The site on this CHY-type domain-containing protein posed a mixed chemical problem: a binder had to cover small nonpolar patches while accommodating the charged side chains and exposed loop backbone around them. All structures and outcomes described here were computed, and none was tested by experiment.

The target sequence was: MDTNRTETDGRGITADDTGDSDRRTTRIPDTDGRFVVPLRGVAVDSETRCAHWDSPVDVVALRFGCCEAYYPCDACHDAVTNHEAEPWPRDRFDESAALCGRCRATLPARVFLDADDACPRCGVAFNPGCRAHVDRYFEV

The starting nanobody, numbered sequentially rather than by an antibody scheme, was: EVQLVESGGGQVETGGSLRLSCQASGSTFSNYDGAWFRQRPGKEREFVATIRYDGLITTYGSSVKGRFTISRDNAKSTVYLQMNSLKPEDTAVYYCYAWLYDTVSWGQGTQVTVSS

Here is the predicted structure of the unmutated complex.
């Protein structure tokens, strides 16, 4: 039974089905099979936009310290898990902790935090507002 | 994994230029993305620039954009930082950094001192 995946799969669906066929909600203990990293969230598209952040620059998913899985935002984490969010720990900033939704590259937290609001692999712009909320996602 | 060794640091007057080199050895360096970080006196280590494994995409920290240029020569397994229009606030230990998936390497650092 795969009704949620069928609705978010998008294959064979024309452009007037705007994002519903692309969007997938994934809750613990499952992960979104489109990604090679463990990723969850609410109405997540193929470039990691979500129900909460859906602009052209909302193409980042972040790894949380509590479960080591990726979420497009803290609200996605809280909606799809049963535990308190914990930011990525400072002593692990050389591990991959950000995923570019456009090119699917993973980035060390150290590189993501100070990169010029763009993916160093594909150049896509990241939401500059992420720096205003960095303490929700990383131990700074 | 790769091992990284920086060179080219030294003392230079305000407005001057320096070119740092980062020589990589070990694994195939052309698979790694590269970066420079620096640590100014009394500050935490901070981002300077990145360069993609093939050299075609670069990013810069706001304080160095327009003055510094990161480049690479994969035939020599080397990443460079050309630093122009140097200011006293650029005085720091500069570190080479490379990553491939979950593999990360740091260089030992090279001192740059910009005098007034």
């Amino acid at each position: 039974m795969d009704t949620n995946r069928t609705e978010t799969d998008g294959r064979g669906i024309t452009a007037d089905d705007t994002g519903d066929s692309d969007r997938r909600t994934t809750r613990i203990p499952d992960t979104d099979g489109r990604f090679v990293v463990p990723l969850r969230g609410v109405a997540v598209d193929s470039e990691t936009r979500c129900a909460h952040w859906d602009s052209p620059v909302d193409v980042v998913a972040l790894r949380f310290g509590c479960c080591e899985a990726y979420y497009p935002c803290d609200a996605c984490h809280d909606a799809v898990t049963n535990h308190e969010a914990e930011p990525w720990p400072r002593d692990r900033f050389d591990e991959s902790a950000a995923l570019c939704g456009r090119c699917r590259a993973t980035l060390p937290a150290r590189v993501f935090l100070d990169a010029d609001d763009a993916c160093p692999r594909c150049g896509v712009a990241f939401n500059p507002g992420c720096r205003a909320h960095v303490d929700r996602y990383f131990e700074v | 994994e790769v091992q990284l060794v920086e060179s080219g640091g030294g003392q230079v007057e305000t407005g001057g230029s320096l070119r740092l080199s980062c020589q990589a050895s070990g694994s195939t360096f052309s698979n790694y993305d590269g970066a420079w970080f620096r640590q100014r006196p009394g500050k935490e280590r901070e981002f300077v620039a990145t360069i993609r494994y093939d050299g075609l995409i670069t990013t810069y920290g706001s304080s160095v954009k327009g003055r510094f240029t990161i480049s690479r020569d994969n035939a020599k397994s080397t990443v460079y930082l050309q630093m122009n229009s140097l200011k006293p606030e650029d005085t720091a230990v500069y570190y080479c950094y490379a990553w491939l998936y979950d593999t990360v390497s740091w260089g030992q650092g090279t001192q740059v001192t910009v005098s007034s």

In the starting model, binder D33, R52 and Y53 gathered around target loop residue R121, while CDR3 covered target P108 and V111 and reached the loop bearing D94 and S96. The framework added aromatic contacts and salt bridges. Each trial was made from, and compared with, the best design so far, termed the incumbent.

The first trial, W99->V with V104->N in CDR3, was predicted to impair binding severely. Binder W99 had rested against target P108 and V111, and V104 against target D94, but the variant could not be placed reliably. Losing the broad indole surface was a plausible cause, although neither mutation was isolated.

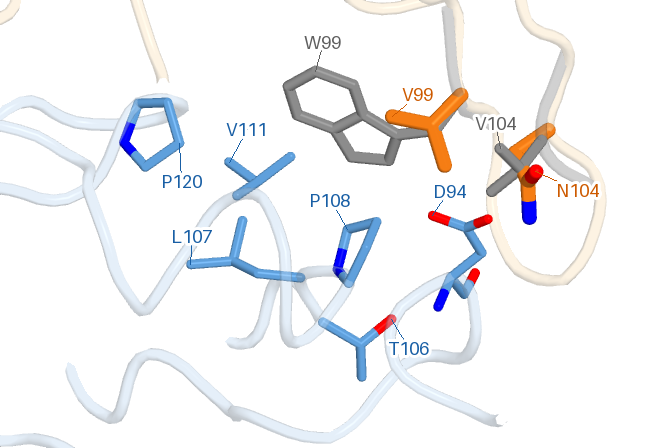
W99->V and V104->N are overlaid on the earlier pose near target D94, P108 and V111, with old side chains gray, new ones orange and target residues blue. Here and below, any dashes link polar atoms that lie close in one sampled model; some don't hold up in repeat predictions, and the text doesn't count them.

The second trial combined I57->F in CDR2 with Y97->F and V104->H in CDR3, and the predicted effect was positive. Binder F57 lay against target P120 and G123, whereas isoleucine had touched C122. F97 kept target P108 and V111 but gave up R110 and the hydroxyl's hydrogen bond to D94, whose backbone now bonded to binder H104. Elsewhere, binder W99 gained a hydrogen bond to the target T106 backbone, and D102 lost its bond to target S96. All three mutations were carried forward, their separate contributions unresolved.

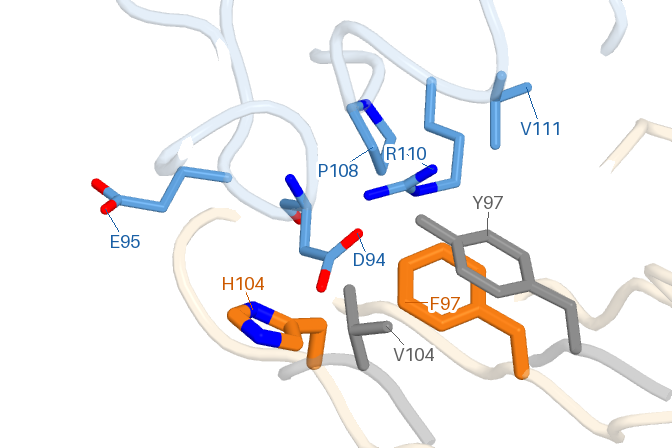
Y97->F and V104->H are shown with target D94, P108, R110 and V111.

L56->G in CDR2 with Y101->R in CDR3 was predicted to be advantageous, and both entered the incumbent. Binder position 56 made no lasting contact before or after. Position 101 kept its backbone hydrogen bond to target S96 and added one to T106, which may have secured CDR3 against that strand, though the glycine could also have contributed.

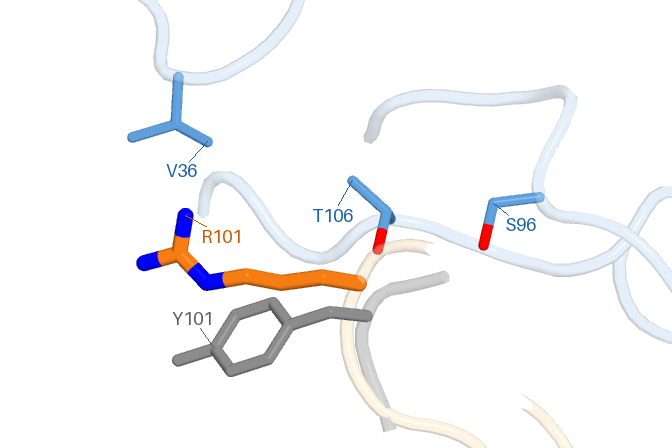
Y101->R is shown beside target V36, S96 and T106.

Together, D33->Y in CDR1, R52->E in CDR2 and W99->M were predicted to be highly damaging. No dependable binding mode remained. Binder D33 had formed a salt bridge with target R121, R52 had bonded to that arginine's backbone, and W99 had engaged target T106, P108 and V111, so two regions were probably disturbed at once.

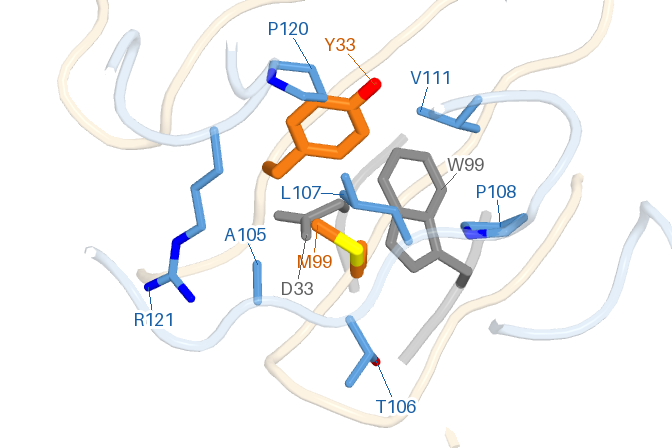
W99->M and D33->Y are shown with target T106, P108, V111 and R121.

For D33->N, F57->W and D102->E, the predicted effect was strongly negative, and the binder's placement became uncertain. Asparagine removed the charge facing target R121, tryptophan enlarged the ring beside target P120 and G123, and glutamate lengthened a CDR3 residue that had only grazed target S96. Any of these could have mattered.

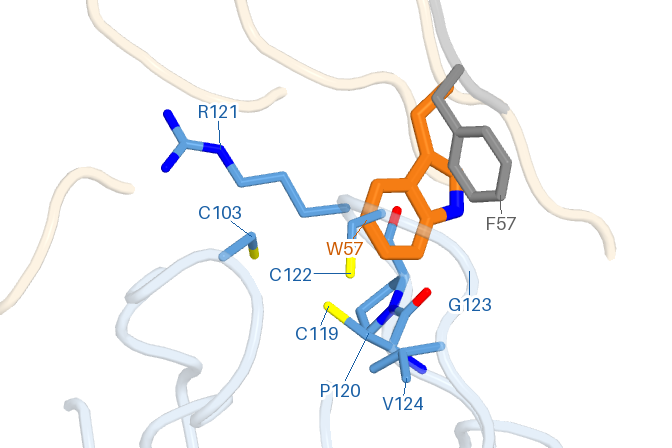
F57->W is overlaid on the earlier pose near target P120, R121 and G123.

The next trial, F57->Y, F97->I and R101->N, was predicted to impair binding greatly. It added a hydroxyl near target P120, removed the ring covering target P108 and V111, and replaced the residue bonded to target S96 and T106. Without a trustworthy model of the complex, the new contacts were unknown.

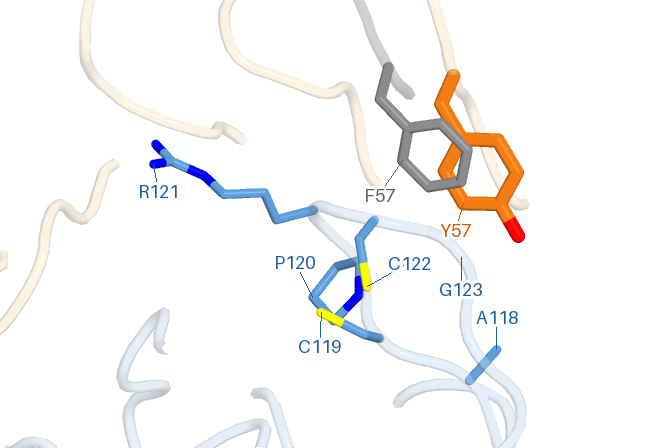
F57->Y is shown beside the target stretch from A118 to G123.

D33->S alone was predicted to be severely damaging, leaving no well-defined complex. Serine, short and neutral, could not reproduce the aspartate's salt bridge with target R121. This isolated mutation suggested that the charge pair anchored the interface.

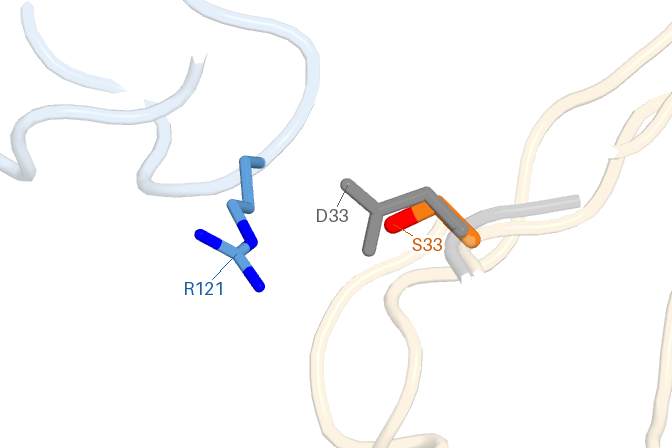
D33->S is overlaid on the earlier pose beside target R121.

Pairing Y53->W in CDR2 with D102->G had a strongly negative predicted effect. Tryptophan scarcely reached target R121, against which tyrosine had packed, and glycine only brushed target S96 and T106. Binder W99 and R101 also lost their hydrogen bonds to the target, perhaps because glycine loosened CDR3.

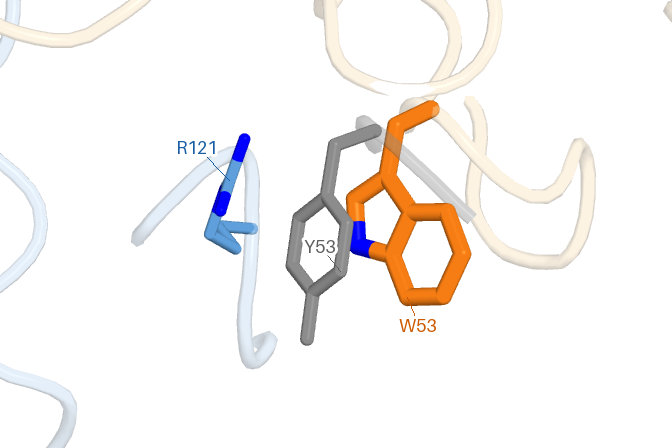
Y53->W is shown with target R121.

F97->L with W99->L was predicted to weaken binding sharply, and no convincing orientation emerged. Both binder rings had covered target P108 and V111. Leucine preserved hydrophobicity but offered neither a flat face nor a side-chain donor for the target T106 backbone, suggesting that nonpolar character alone was insufficient.

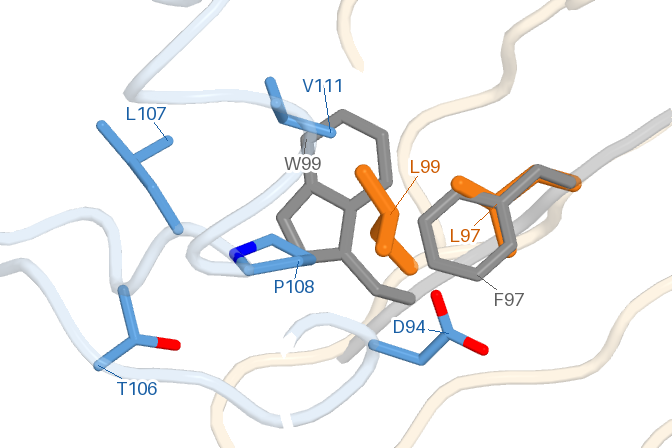
W99->L and F97->L are overlaid on the earlier pose near target T106, P108 and V111.

The single mutation D102->H was predicted to be highly damaging. Aspartate had made only glancing contact with target S96, and histidine made none that persisted. So small a change in contacts did not explain the outcome; an effect on loop shape or local charge was possible.

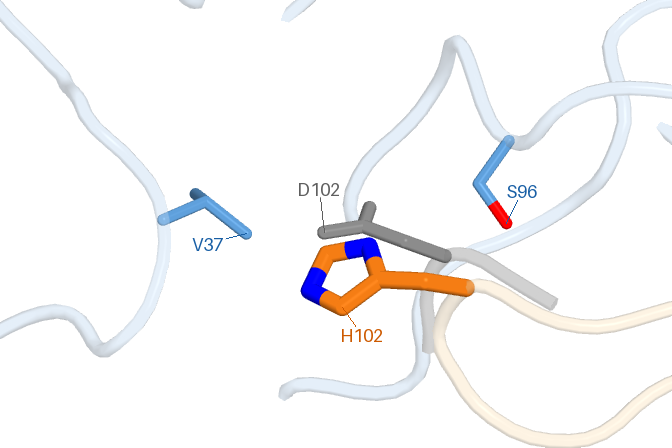
D102->H is shown near target V37 and S96.

With D33->Q, F57->E and R101->H, the predicted effect was strongly negative, and the docking was unreliable. Losing the charge opposite target R121 may have sufficed. However, the variant also put a carboxylate where a ring had covered target P120, and altered the residue bonded to target S96 and T106.

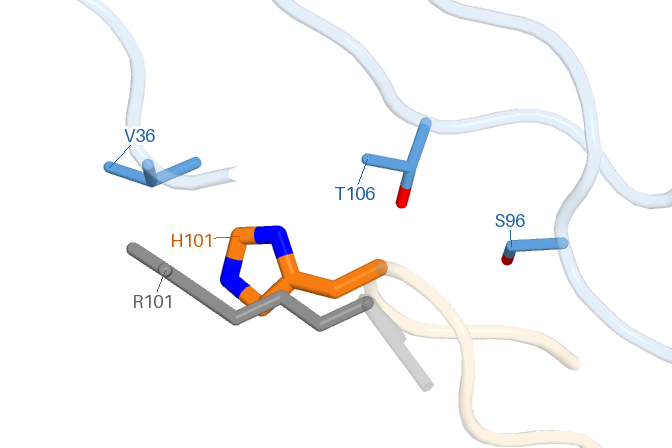
R101->H is overlaid on the earlier pose near target V36, S96 and T106.

F97->Y with D102->G was predicted to impair binding severely. The mutations restored a hydroxyl beside target P108 and V111 and removed a side chain near target S96, leaving no credible complex. Each residue had appeared in an earlier docked design, so the loss of placement may have depended on their combination or context.

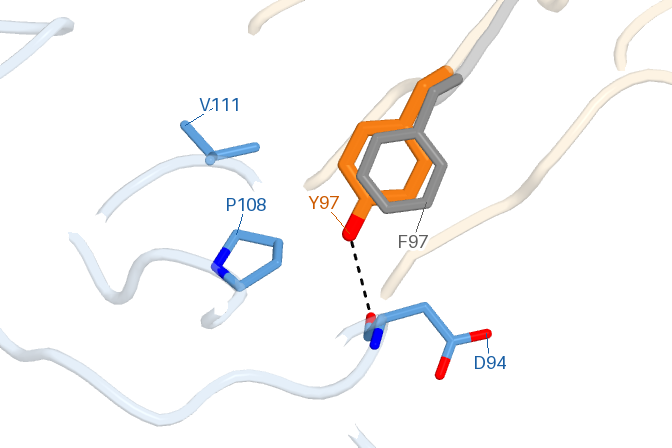
F97->Y is shown with target D94, P108 and V111.

R52->N alone was predicted to improve binding and passed into the incumbent. Like arginine, asparagine lay against target R121 and hydrogen-bonded to its backbone, while binder N31 in CDR1 gained a backbone hydrogen bond to the same residue. A shorter, neutral side chain plausibly eased crowding or repulsion beside the target's positive charge.

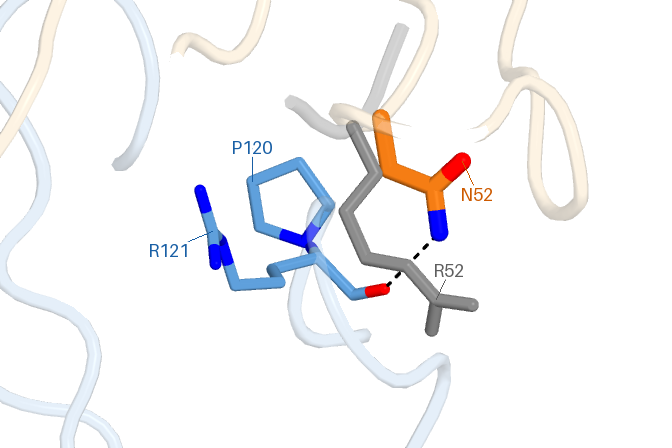
R52->N is shown beside target P120 and R121.

The combination of D33->F, Y53->F and, in CDR3, L100->Y was predicted to be very damaging. Binder F33 met target P120 and R121 without a salt bridge, and F53 stayed against R121. Position 100 lost its faint contact with that arginine, and binder N31 lost its hydrogen bond. Packing apparently could not replace charge pairing.

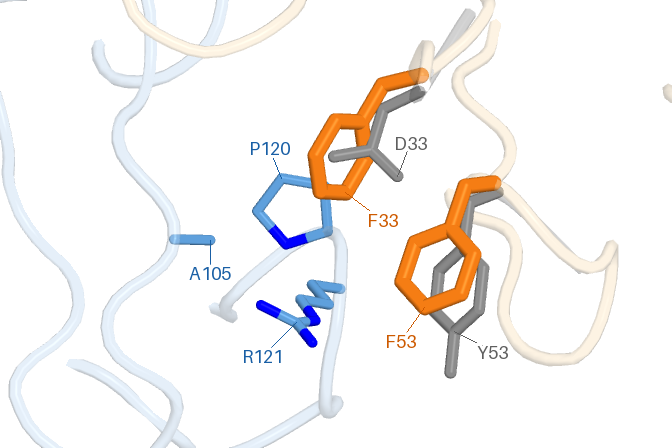
D33->F and Y53->F are shown with target A105, P120 and R121.

F97->E with R101->Y had a strongly negative predicted effect and left the binding mode unresolved. Tyrosine at binder position 101 had earlier bonded to target S96, though not to T106. Glutamate was arguably the harsher change, since burying a charge against target P108 and V111 would carry a desolvation cost.

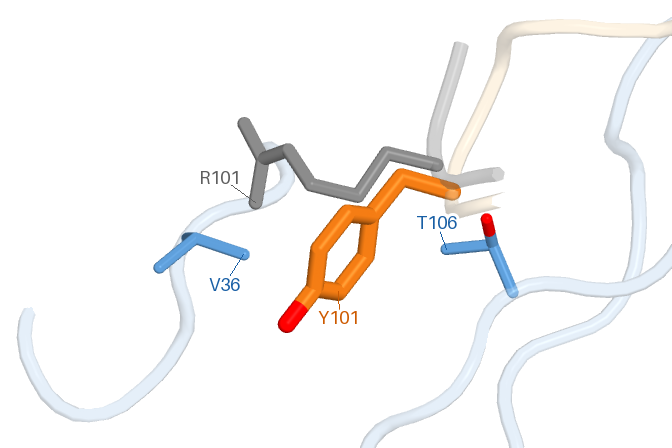
R101->Y is shown near target V36 and T106.

D33->L, F97->Y and R101->Y were together predicted to impair binding greatly, and no reliable arrangement was found. Two mutations returned CDR3 positions near target P108 and S96 to their starting residues, while leucine removed the charged partner of target R121. The outcome matched every other trial that replaced binder D33.

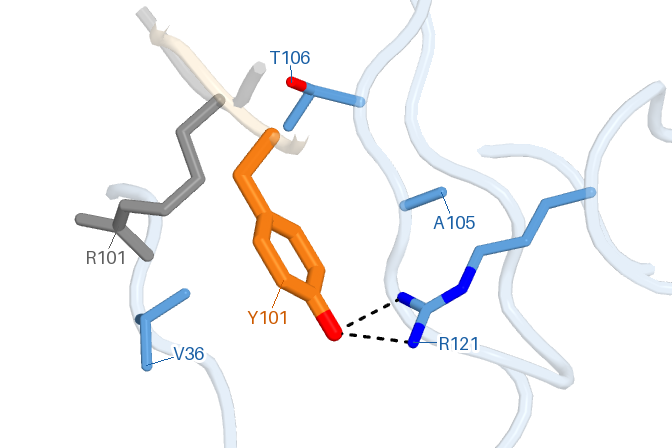
R101->Y is shown with target V36, A105, T106 and R121.

For F97->I with D102->S, the predicted effect was strongly negative. Isoleucine only skimmed target D94 and P108, whereas phenylalanine had covered P108 and V111. Serine, like aspartate, lightly touched target S96 and T106. Poorer packing was the visible change, but the earlier sensitivity of binder position 102 left the cause open.

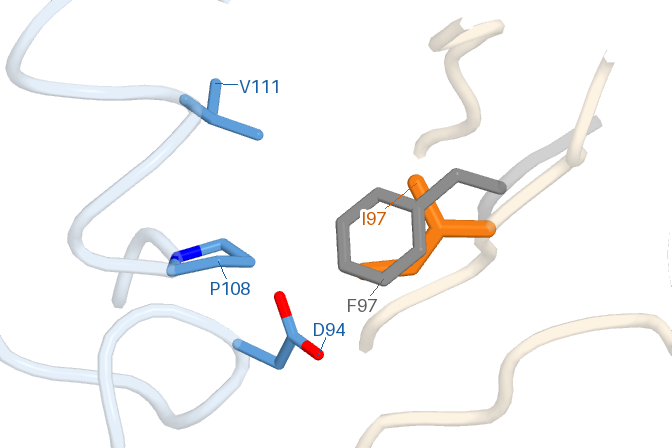
F97->I is shown beside target D94, P108 and V111.

The best design overall carried R52->N, L56->G, I57->F, Y97->F, Y101->R and V104->H, and was predicted to bind far better than the starting nanobody, with a confidently modelled interface.

Its sequence was: EVQLVESGGGQVETGGSLRLSCQASGSTFSNYDGAWFRQRPGKEREFVATINYDGGFTTYGSSVKGRFTISRDNAKSTVYLQMNSLKPEDTAVYYCFAWLRDTHSWGQGTQVTVSS

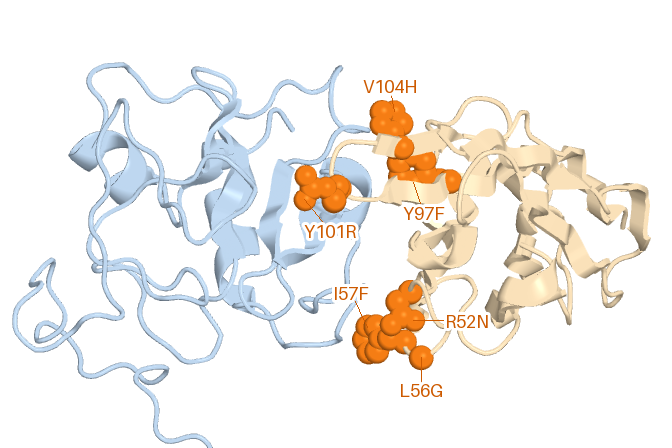
The whole final complex is shown with the target pale blue, the binder pale orange and side chains differing from the start as orange spheres.

Taken together, the predictions favored a binder that surrounded target R121 with an aspartate at position 33, a compact neutral hydrogen-bonding residue at 52 and a tyrosine at 53, with F57 on the adjoining target loop. They favored aromatic binder residues F97 and W99 over target P108 and V111, with binder R101 and H104 supplying backbone-mediated hydrogen bonds, although these preferences, like those at 53 and 57, rested on combined mutations. In the unvaried framework, F37, F47 and W106 covered target R110, D114 and D94, while binder E44 and K65 paired with target R90 and D116. The predictions argued against neutralizing binder D33, exchanging the rings at 97 and 99 for aliphatic or charged side chains, and treating D102 as dispensable because it made so little contact.